# A helical minibinder for a Faecalibaculum DNA alkylation repair protein

The target was a DNA alkylation repair protein from Faecalibaculum, and the sequence used may represent a single domain of it.

Target sequence: MKRKEIRESLCRGQPGSVAAGLQDLADPVYQAFFARLVPEGEVLGVKMPALRTWAKGLSEEERQSFMTHLPHRYVEENQAHVLMINEIREFGAAADALRRFAPFADNWAVTDALNPRAFRCDPDTESLACELLRDDNPYAVRMGMLILMRRFLKTDPHLPQILAVRRSHDTLAMMTAWFLAELAIHDPEAVLDVIDTLDWATAKRLGQKVRDSRRIGQNVKDRISEACRRRRPMPVH

The site was formed mostly by helices and mixed aromatic and aliphatic side chains with many basic ones. The binder was a 76-residue miniprotein that met it with two helices.

Starting binder: MSEREAVLEQLAILKEDKKEMKEEREGAVDKLEEKAESDGDDSEEIIEELEEDLEQYDQMIDMLRFLIERAEEKLQ

Structure prediction before any mutation:
């Protein structure tokens, strides 16, 4: 689909009806595939490269209209929303947009697209991430963990706050394991010091992530894997 | 088309998309290296923007990797 055709589609849509422009980009075979991976949401079937091009092609007025109409219906609309947050250059506006969006984040494919340009160098990013860790929505908490993992692992990962998060939703066991595996690249002793506090579901995922890593030395892999195995519940005889 | 054949087709497409994204990333790395060798007054701002672009490429590559892993699990 050419850029001009995408733009003309967008101009036909009502505010909050951007799905009509996106439907022209949908592939039914990809839709069936992607829907299996994100069962929480309704999937159109738009691939990320096409979605990114579509989102960048909106005028400022179209983007503002789209971002004010929450909730969105489709996973790809929520992904596009996050991609639009990523391109906001002024921190206050990006933070406000993220806060407005956070209640509507409902799957990993949406949250993991978050990488705002405005958060790279702004000193308030750390406090925003910690605010998200206290959110009632586990996917907002996941976004807070993602920000800390990507930007603060070497300075202050806020590991006590990460570990204090109640992991009532599986996405948080997965994200905590991912976070700890990334931390283990730079500070394996900090990870080893906390494994004995992990539930088995999180420890199991951490062991898997560490074994699969190409950036962790074998000695560290062995030590973390052994510590994680000790979390396994004893079989009942 | 069977479900397995559909997954295999999507897996091949995802791997091609990931390869293309890596090639675009390599182009951005080349630009960054060229700018790091120049003595222009504006080089710091341009370098920062290129570094941001690399982070975006890496994020897209990681999401494509995750999709590939999910598809491979479906085939087992």
């Amino acid at each position: 689909m050419k850029r001009k055709e995408i733009r003309e589609s967008l101009c036909r849509g009502q505010p909050g009806s951007v799905a009509a422009g996106l439907q022209d980009l949908a592939d039914p075979v990809y839709q069936a595939f992607f829907a299996r991976l994100v069962p929480e949401g309704e999937v159109l079937g738009v691939k990320m490269p096409a979605l990114r091009t579509w989102a960048k092609g909106l005028s400022e007025e179209e983007r503002q209209s789209f971002m004010t109409h929450l909730p969105h219906r489709y996973v790809e609309e929520n992904q596009a929303h996050v991609l639009m947050i990523n391109e906001i250059r002024e921190f206050g506006a990006a933070a406000d947009a993220l806060r407005r969006f956070a209640p509507f984040a409902d799957n990993w494919a949406v949250t993991d697209a978050l990488n705002p340009r405005a958060f790279r160098c702004d000193p308030d990013t750390e406090s925003l991430a910690c605010e998200l860790l206290r959110d009632d929505n586990p996917y907002a908490v996941r976004m807070g963990m993602l920000i800390l993992m990507r930007r603060f692992l070497k300075t202050d990962p806020h590991l006590p706050q990460i570990l204090a998060v109640r992991r009532s939703h599986d996405t948080l066991a997965m994200m905590t394991a991912w976070f700890l595996a990334e931390l283990a690249i730079h500070d394996p002793e900090a990870v080893l010091d906390v494994i004995d506090t992990l539930d088995w579901a999180t420890a199991k995922r951490l062991g898997q992530k560490v074994r699969d890593s190409r950036r962790i030395g074998q000695n560290v892999k062995d030590r973390i894997s052994e510590a994680c195995r000790r979390r396994r519940p004893m079989p009942v005889h | 088309m069977s479900e397995r054949e559909a997954v295999l087709e999507q897996l091949a497409i995802l791997k091609e998309d990931k390869k293309e994204m890596k090639e675009e990333r390599e182009g951005a790395v080349d630009k960054l290296e060229e700018k790091a060798e120049s003595d222009g007054d504006d080089s710091e701002e341009i370098i920062e923007e290129l570094e941001e672009d690399l982070e975006q490429y890496d994020q897209m590559i990681d999401m494509l990797r995750f999709l590939i892993e999910r598809a491979e699990e479906k085939l087992q």

All structures and outcomes described here were computed, and none was tested experimentally. Each design was built from the working design, meaning the best one up to that point, and compared with it. All changes were made in the binder.

## The middle and C-terminal end of helix 2

The first design combined E3D, K31M, E34A and E55G, which together seemed not to matter for predicted binding. Binder Glu3 had formed a salt bridge with target Arg36, which the shorter aspartate only grazed. In helix 2, Glu55 had paired with target Arg120 and Arg151, whereas glycine merely brushed target Asn115. Positions 31 and 34 made no lasting contact with the target before or after. The lost salt bridges may have contributed little, or the changes may have offset one another. The starting binder remained the working design.

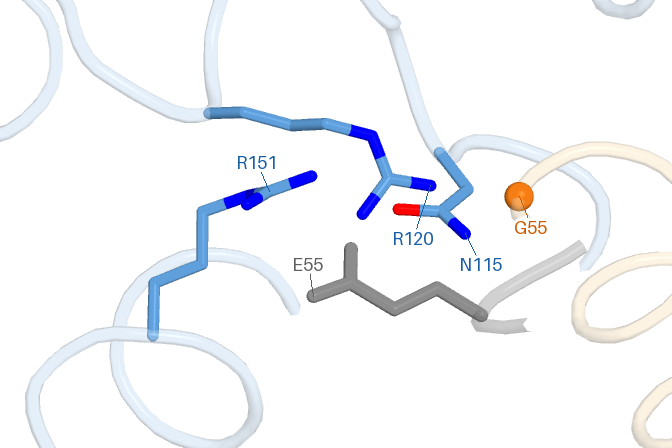
E55G is shown with target Asn115, Arg120 and Arg151, with the old side chain in gray, the new one in orange and target residues in blue. The close-ups each come from a single predicted structure, whose polar contacts are dashed; the text goes by what most predictions agree on, which may be fewer bonds.

F66L, when placed in the working design, shifted predicted binding favorably by a large margin. Phe66, in helix 2, had rested against target Trp108, while leucine lay against target Trp178 instead. Binder Asp62 also gained a salt bridge with target Arg150, although binder Arg70 came near the like-charged target Arg142. The smaller, more flexible side chain probably fitted this tryptophan-lined region better than a rigid ring. F66L was carried forward.

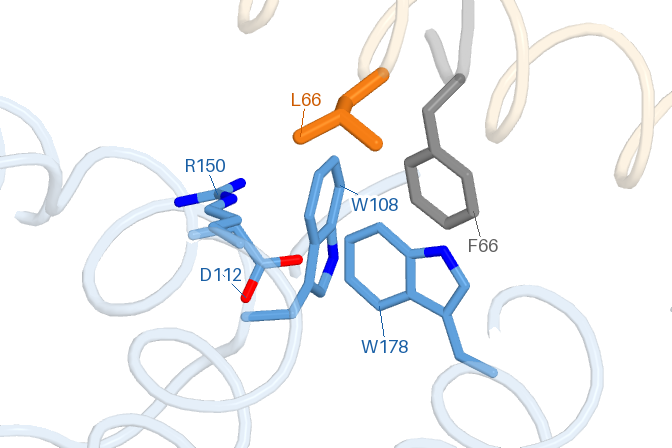
F66L is shown with target Trp108, Asp112, Arg150 and Trp178.

There was reason to expect that E55P would weaken binding. Binder Glu55 now formed salt bridges with target Arg117 and Arg120, and proline hardly reached either. Nearby, binder Glu52 traded side-chain packing against target Arg117 for a backbone hydrogen bond. Proline lacks an amide hydrogen and tends to bend a helix, so strain may have added to the loss of contact. The change was dropped.

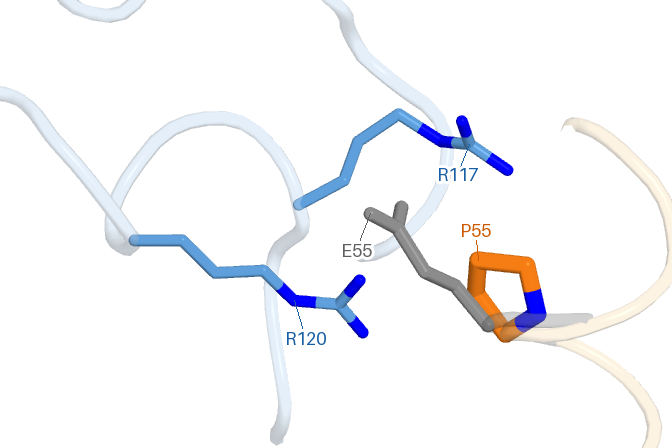
E55P is shown with target Arg117 and Arg120.

R70Q appeared to hurt predicted binding. Binder Arg70, near the end of helix 2, had lain against target Leu37 and Trp108, close to the positive charges of target Arg142 and Lys209. Glutamine kept the packing and removed the apparent repulsion, so the contacts did not explain the result. Arg70 was retained.

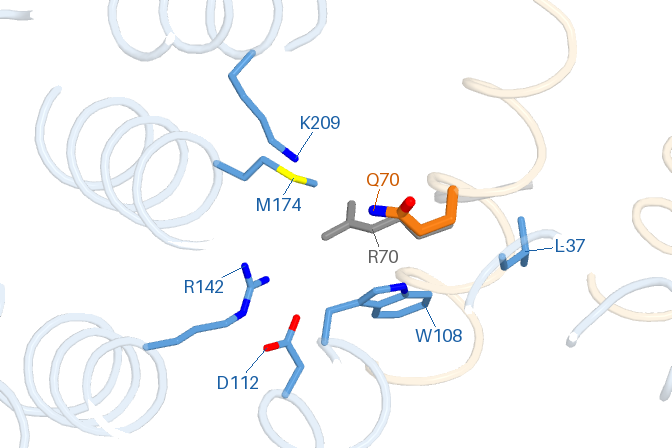
R70Q is shown with target Leu37, Trp108, Arg142 and Lys209.

Introducing E55N moved modelled binding in an unfavorable direction. The glutamate's salt bridges with target Arg117 and Arg120 gave way to glancing contact with target Asn115 and Arg120. Asparagine is shorter, uncharged and less suited to a helix, and any of these properties could have contributed. The working design kept Glu55.

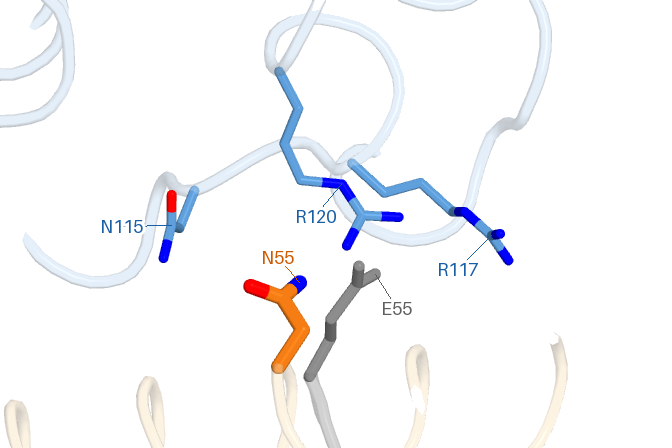
E55N is shown with target Asn115, Arg117 and Arg120.

E69F was expected to make binding much weaker. Binder Glu69 had formed a salt bridge with target Lys209, while phenylalanine only skimmed target Asp212. Binder Leu66 also moved from target Trp178 back to Trp108, and the bridges from binder Asp62 to target Arg150 and from binder Glu52 to target Arg89 disappeared. A bulky ring at this charged edge apparently disturbed the arrangement that had come with F66L. It was not adopted.

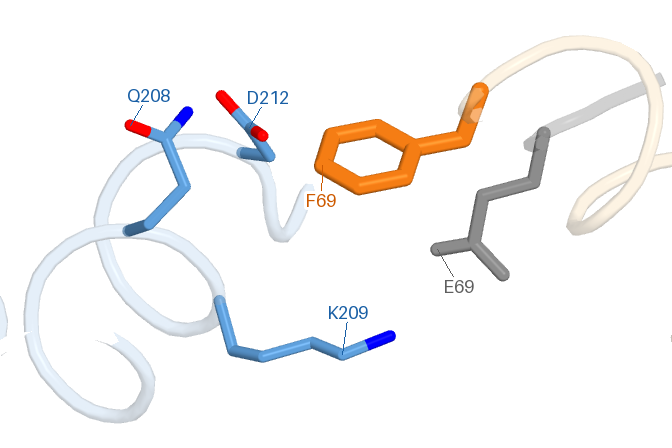
E69F is shown with target Gln208, Lys209 and Asp212.

M60Q seemed detrimental to predicted binding. Binder Met60, midway along helix 2, had nestled against target Met48, Arg52 and Leu83, and glutamine kept only the arginine contact. The two side chains are similar in length, which suggested that the polar amide was a poor partner for the nonpolar Met48 and Leu83. Met60 stayed.

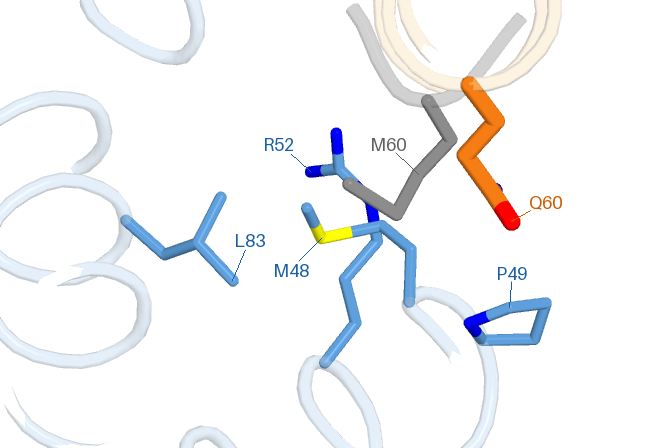
M60Q is shown with target Met48, Pro49, Arg52 and Leu83.

## The aromatic patch and the length of helix 2

E9W, K31E, E52D and L67M, placed together in the working design, shifted predicted binding unfavorably. Tryptophan at binder position 9 reached target Val29, where glutamate had made no regular contact, and position 31 stayed out of the interface. Asp52 kept the salt bridge with target Arg89 and added one with Arg117. Met67 touched target Tyr30 as well as the Phe34 that leucine had contacted, but binder Arg70 lost its hold on target Leu37. Added contacts thus did not ensure a better design, and no single change could be blamed. All four were discarded.

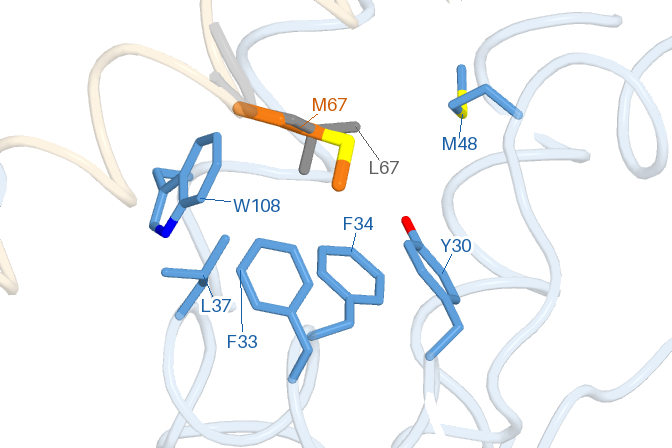
L67M is shown with target Tyr30, Phe33, Phe34, Leu37, Met48 and Trp108.

There were grounds to expect much weaker binding with R70M. Like glutamine, methionine preserved the contacts with target Leu37 and Trp108 and removed the charge near target Arg142 and Lys209. Binder Met60 even gained contact with target Pro49. The contacts again offered no explanation, but with both a polar and a nonpolar replacement faring worse, arginine's length or charged tip probably mattered. Arg70 was kept.

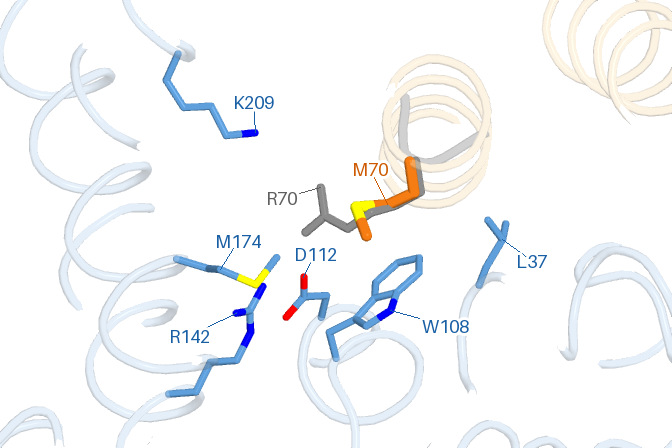
R70M is shown with target Leu37, Trp108, Arg142 and Lys209.

The combination of D17G, Q56D, Y57G and A71P appeared to impair predicted binding, and the binder took a different pose. Binder Gln56 had hydrogen-bonded to target Lys56 and Glu87, whereas aspartate only brushed target Met48 and Trp108. Position 17 exchanged a faint contact with target Lys47 for one with Phe33. Gly57 lost the tyrosine's light touch on target Arg52, and Pro71 lost the alanine's packing against target Phe33. Two glycines and a proline could have destabilized the helices, although their effects were not separated. None of the changes was kept.

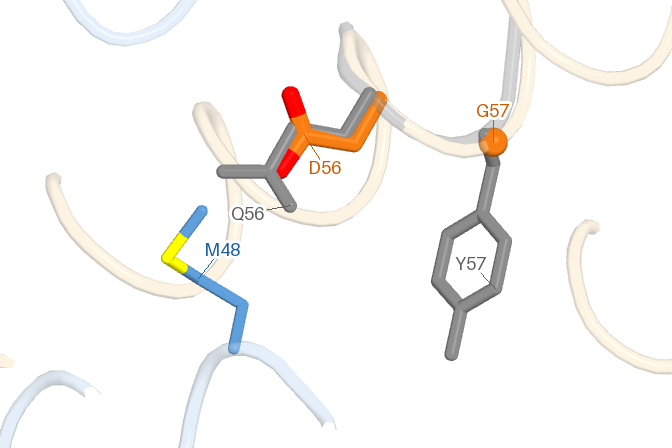
Q56D and Y57G are shown with target Met48, with the old binder laid onto the new pose.

Y57P alone produced a large unfavorable shift in modelled binding. Tyrosine and proline each made only marginal contact with target Arg52, so the contacts did not account for the loss. A more plausible cause was that proline distorted the middle of helix 2, which carried much of the interface. Tyr57 remained.

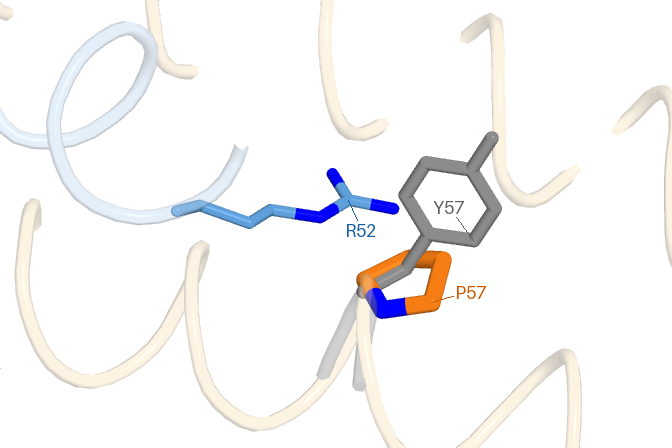
Y57P is shown with target Arg52.

E55D, Y57V, E69K and E73D were together expected to weaken binding. Binder Asp55 kept the salt bridges with target Arg117 and Arg120 but not the packing against Arg120, and Val57, like tyrosine, scarcely met target Arg52. Binder Glu69 and Glu73 had both paired with target Lys209, but Lys69 turned to target Asp212 and Asp73 fell out of contact. Binder Asp62 also lost its bridge to target Arg150. Losing the Lys209 pairing would be consistent with the E69F result, but this design did not isolate it. The set was rejected.

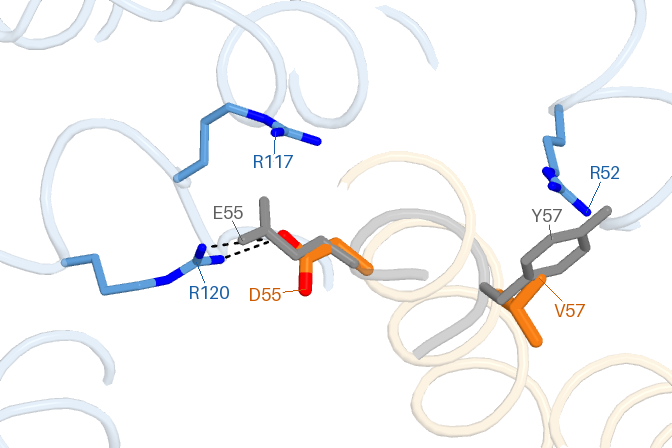
E55D and Y57V are shown with target Arg52, Arg117 and Arg120.

## Helix 1 and the polar stretch of helix 2

Q10G seemed to help predicted binding. Gln10, in helix 1, had leaned on target Phe33, which glycine hardly touched. Around it, binder Ala6 gained contact with target Arg36, and binder Glu9 and Ile13 with target Val29. Glycine usually costs helix stability, but here removing the side chain may have let helix 1 settle closer. The gain came despite the loss of the bridges from binder Glu3 to target Arg36 and from binder Asp62 to target Arg150. Q10G joined the working design.

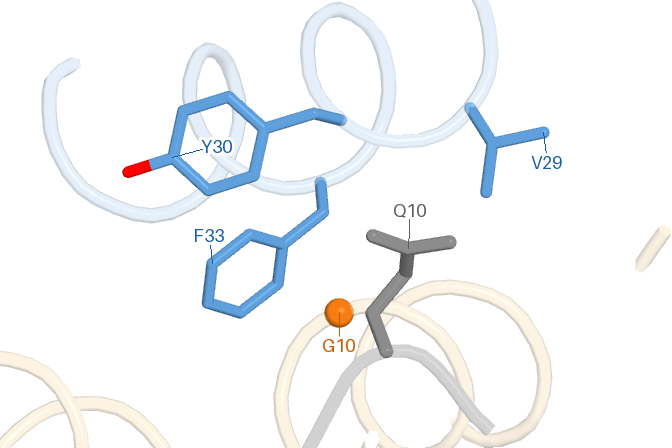
Q10G is shown with target Val29, Tyr30 and Phe33.

E55Q, when placed in this working design, left predicted binding about where it was. Glutamine lay against target Arg117 and Arg120, with which glutamate had formed salt bridges. Charge therefore appeared dispensable here. The poorer results with asparagine and proline might have reflected reach or helix preference, although glycine had been tolerated among other changes in the starting binder, so length was no strict requirement. Glu55 was retained.

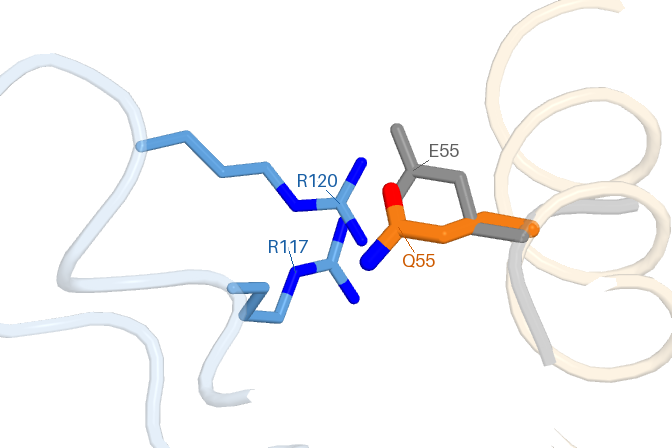
E55Q is shown with target Arg117 and Arg120.

There was reason to expect weaker binding from I13H. Binder Ile13 had sat against target Val29, Tyr30 and Lys47, while histidine only grazed Lys47. Binder Ala6, Leu14 and Leu64 also lost contact with target Arg36, Tyr30 and Met48, respectively. The flat, more polar ring probably filled this spot less well than a branched hydrocarbon and loosened the neighboring packing. The change was set aside.

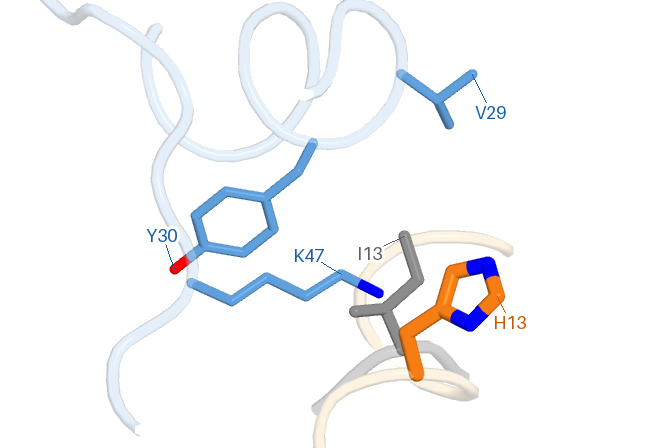
I13H is shown with target Val29, Tyr30 and Lys47.

A6L, E52S, Q56S and D62F together appeared to benefit predicted binding. Binder Leu6 extended the alanine's contact with target Arg36 to Ala32 and Phe33. Binder Phe62 rested against target Arg150 and Trp178, where aspartate had by then made no persistent contact. Ser52 gave up the salt bridge with target Arg89 and hydrogen-bonded to target Glu87 and Arg117, while binder Glu49 took up the pairing with Arg89. Ser56 kept the glutamine's hydrogen bond to target Arg52 but not those to Lys56 and Glu87. Added nonpolar packing was a plausible source of the gain, though no change was tested alone. All four were carried forward.

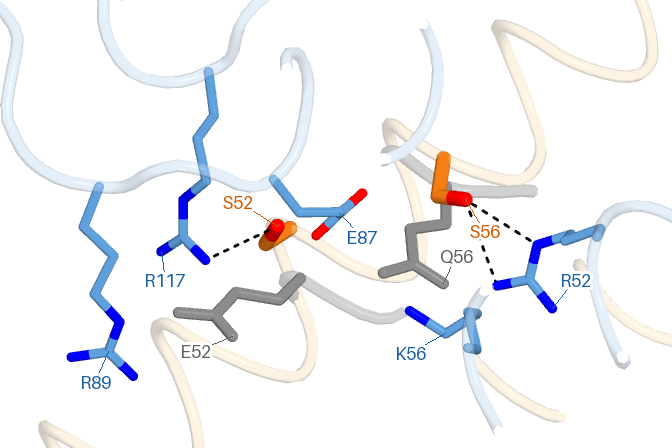
Q56S and E52S are shown with target Arg52, Lys56, Glu87, Arg89 and Arg117.

Adding V7I left modelled binding essentially unchanged. Binder Val7, in helix 1, had only just reached target Phe33, whereas isoleucine lay against both Phe33 and Arg36. The extra contact may have added little because binder Leu6 already covered both residues. Val7 was kept.

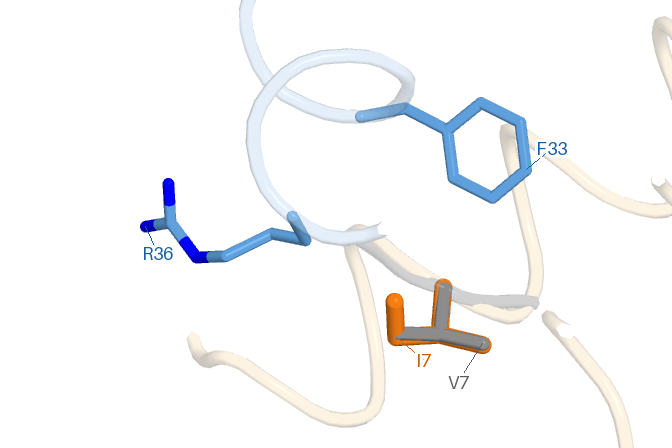
V7I is shown with target Phe33 and Arg36.

## The interface as a whole

The best design carried A6L, Q10G, E52S, Q56S, D62F and F66L. It was predicted to bind far better than the starting binder, and its interface was modelled with confidence.

Final binder: MSERELVLEGLAILKEDKKEMKEEREGAVDKLEEKAESDGDDSEEIIEELESDLESYDQMIFMLRLLIERAEEKLQ

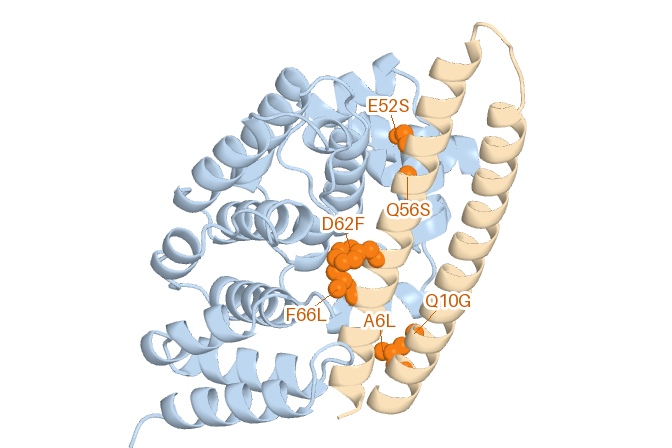
The whole final complex is shown with the target in pale blue, the binder in pale orange and the side chains that differ from the start as orange spheres.

The predictions favored a largely nonpolar face on helix 2. Its best-supported features were binder Leu66, rather than phenylalanine, against target Trp178, and binder Met60, rather than glutamine, against target Met48 and Leu83. Binder Met63 and Leu67 extended this face over target Ala109, Ala113, Phe34 and Trp108, while binder Gln59 hydrogen-bonded to the backbone of target Asp112 and Ala113. On helix 1, the predictions favored glycine at position 10 near target Phe33 and isoleucine at 13 beside target Tyr30. Leucine at 6, phenylalanine at 62 and serines at 52 and 56 were supported only as a group.

At the polar edges, the predictions favored glutamate or glutamine at binder position 55 near target Arg120, and glutamate at 69, although its bridge to target Lys209 was not among the final contacts. They also favored arginine at 70 against target Leu37 and Trp108, despite the positive charge nearby. They disfavored proline within helix 2, asparagine at 55, an aromatic ring at 69, histidine at 13 and neutral replacements for Arg70.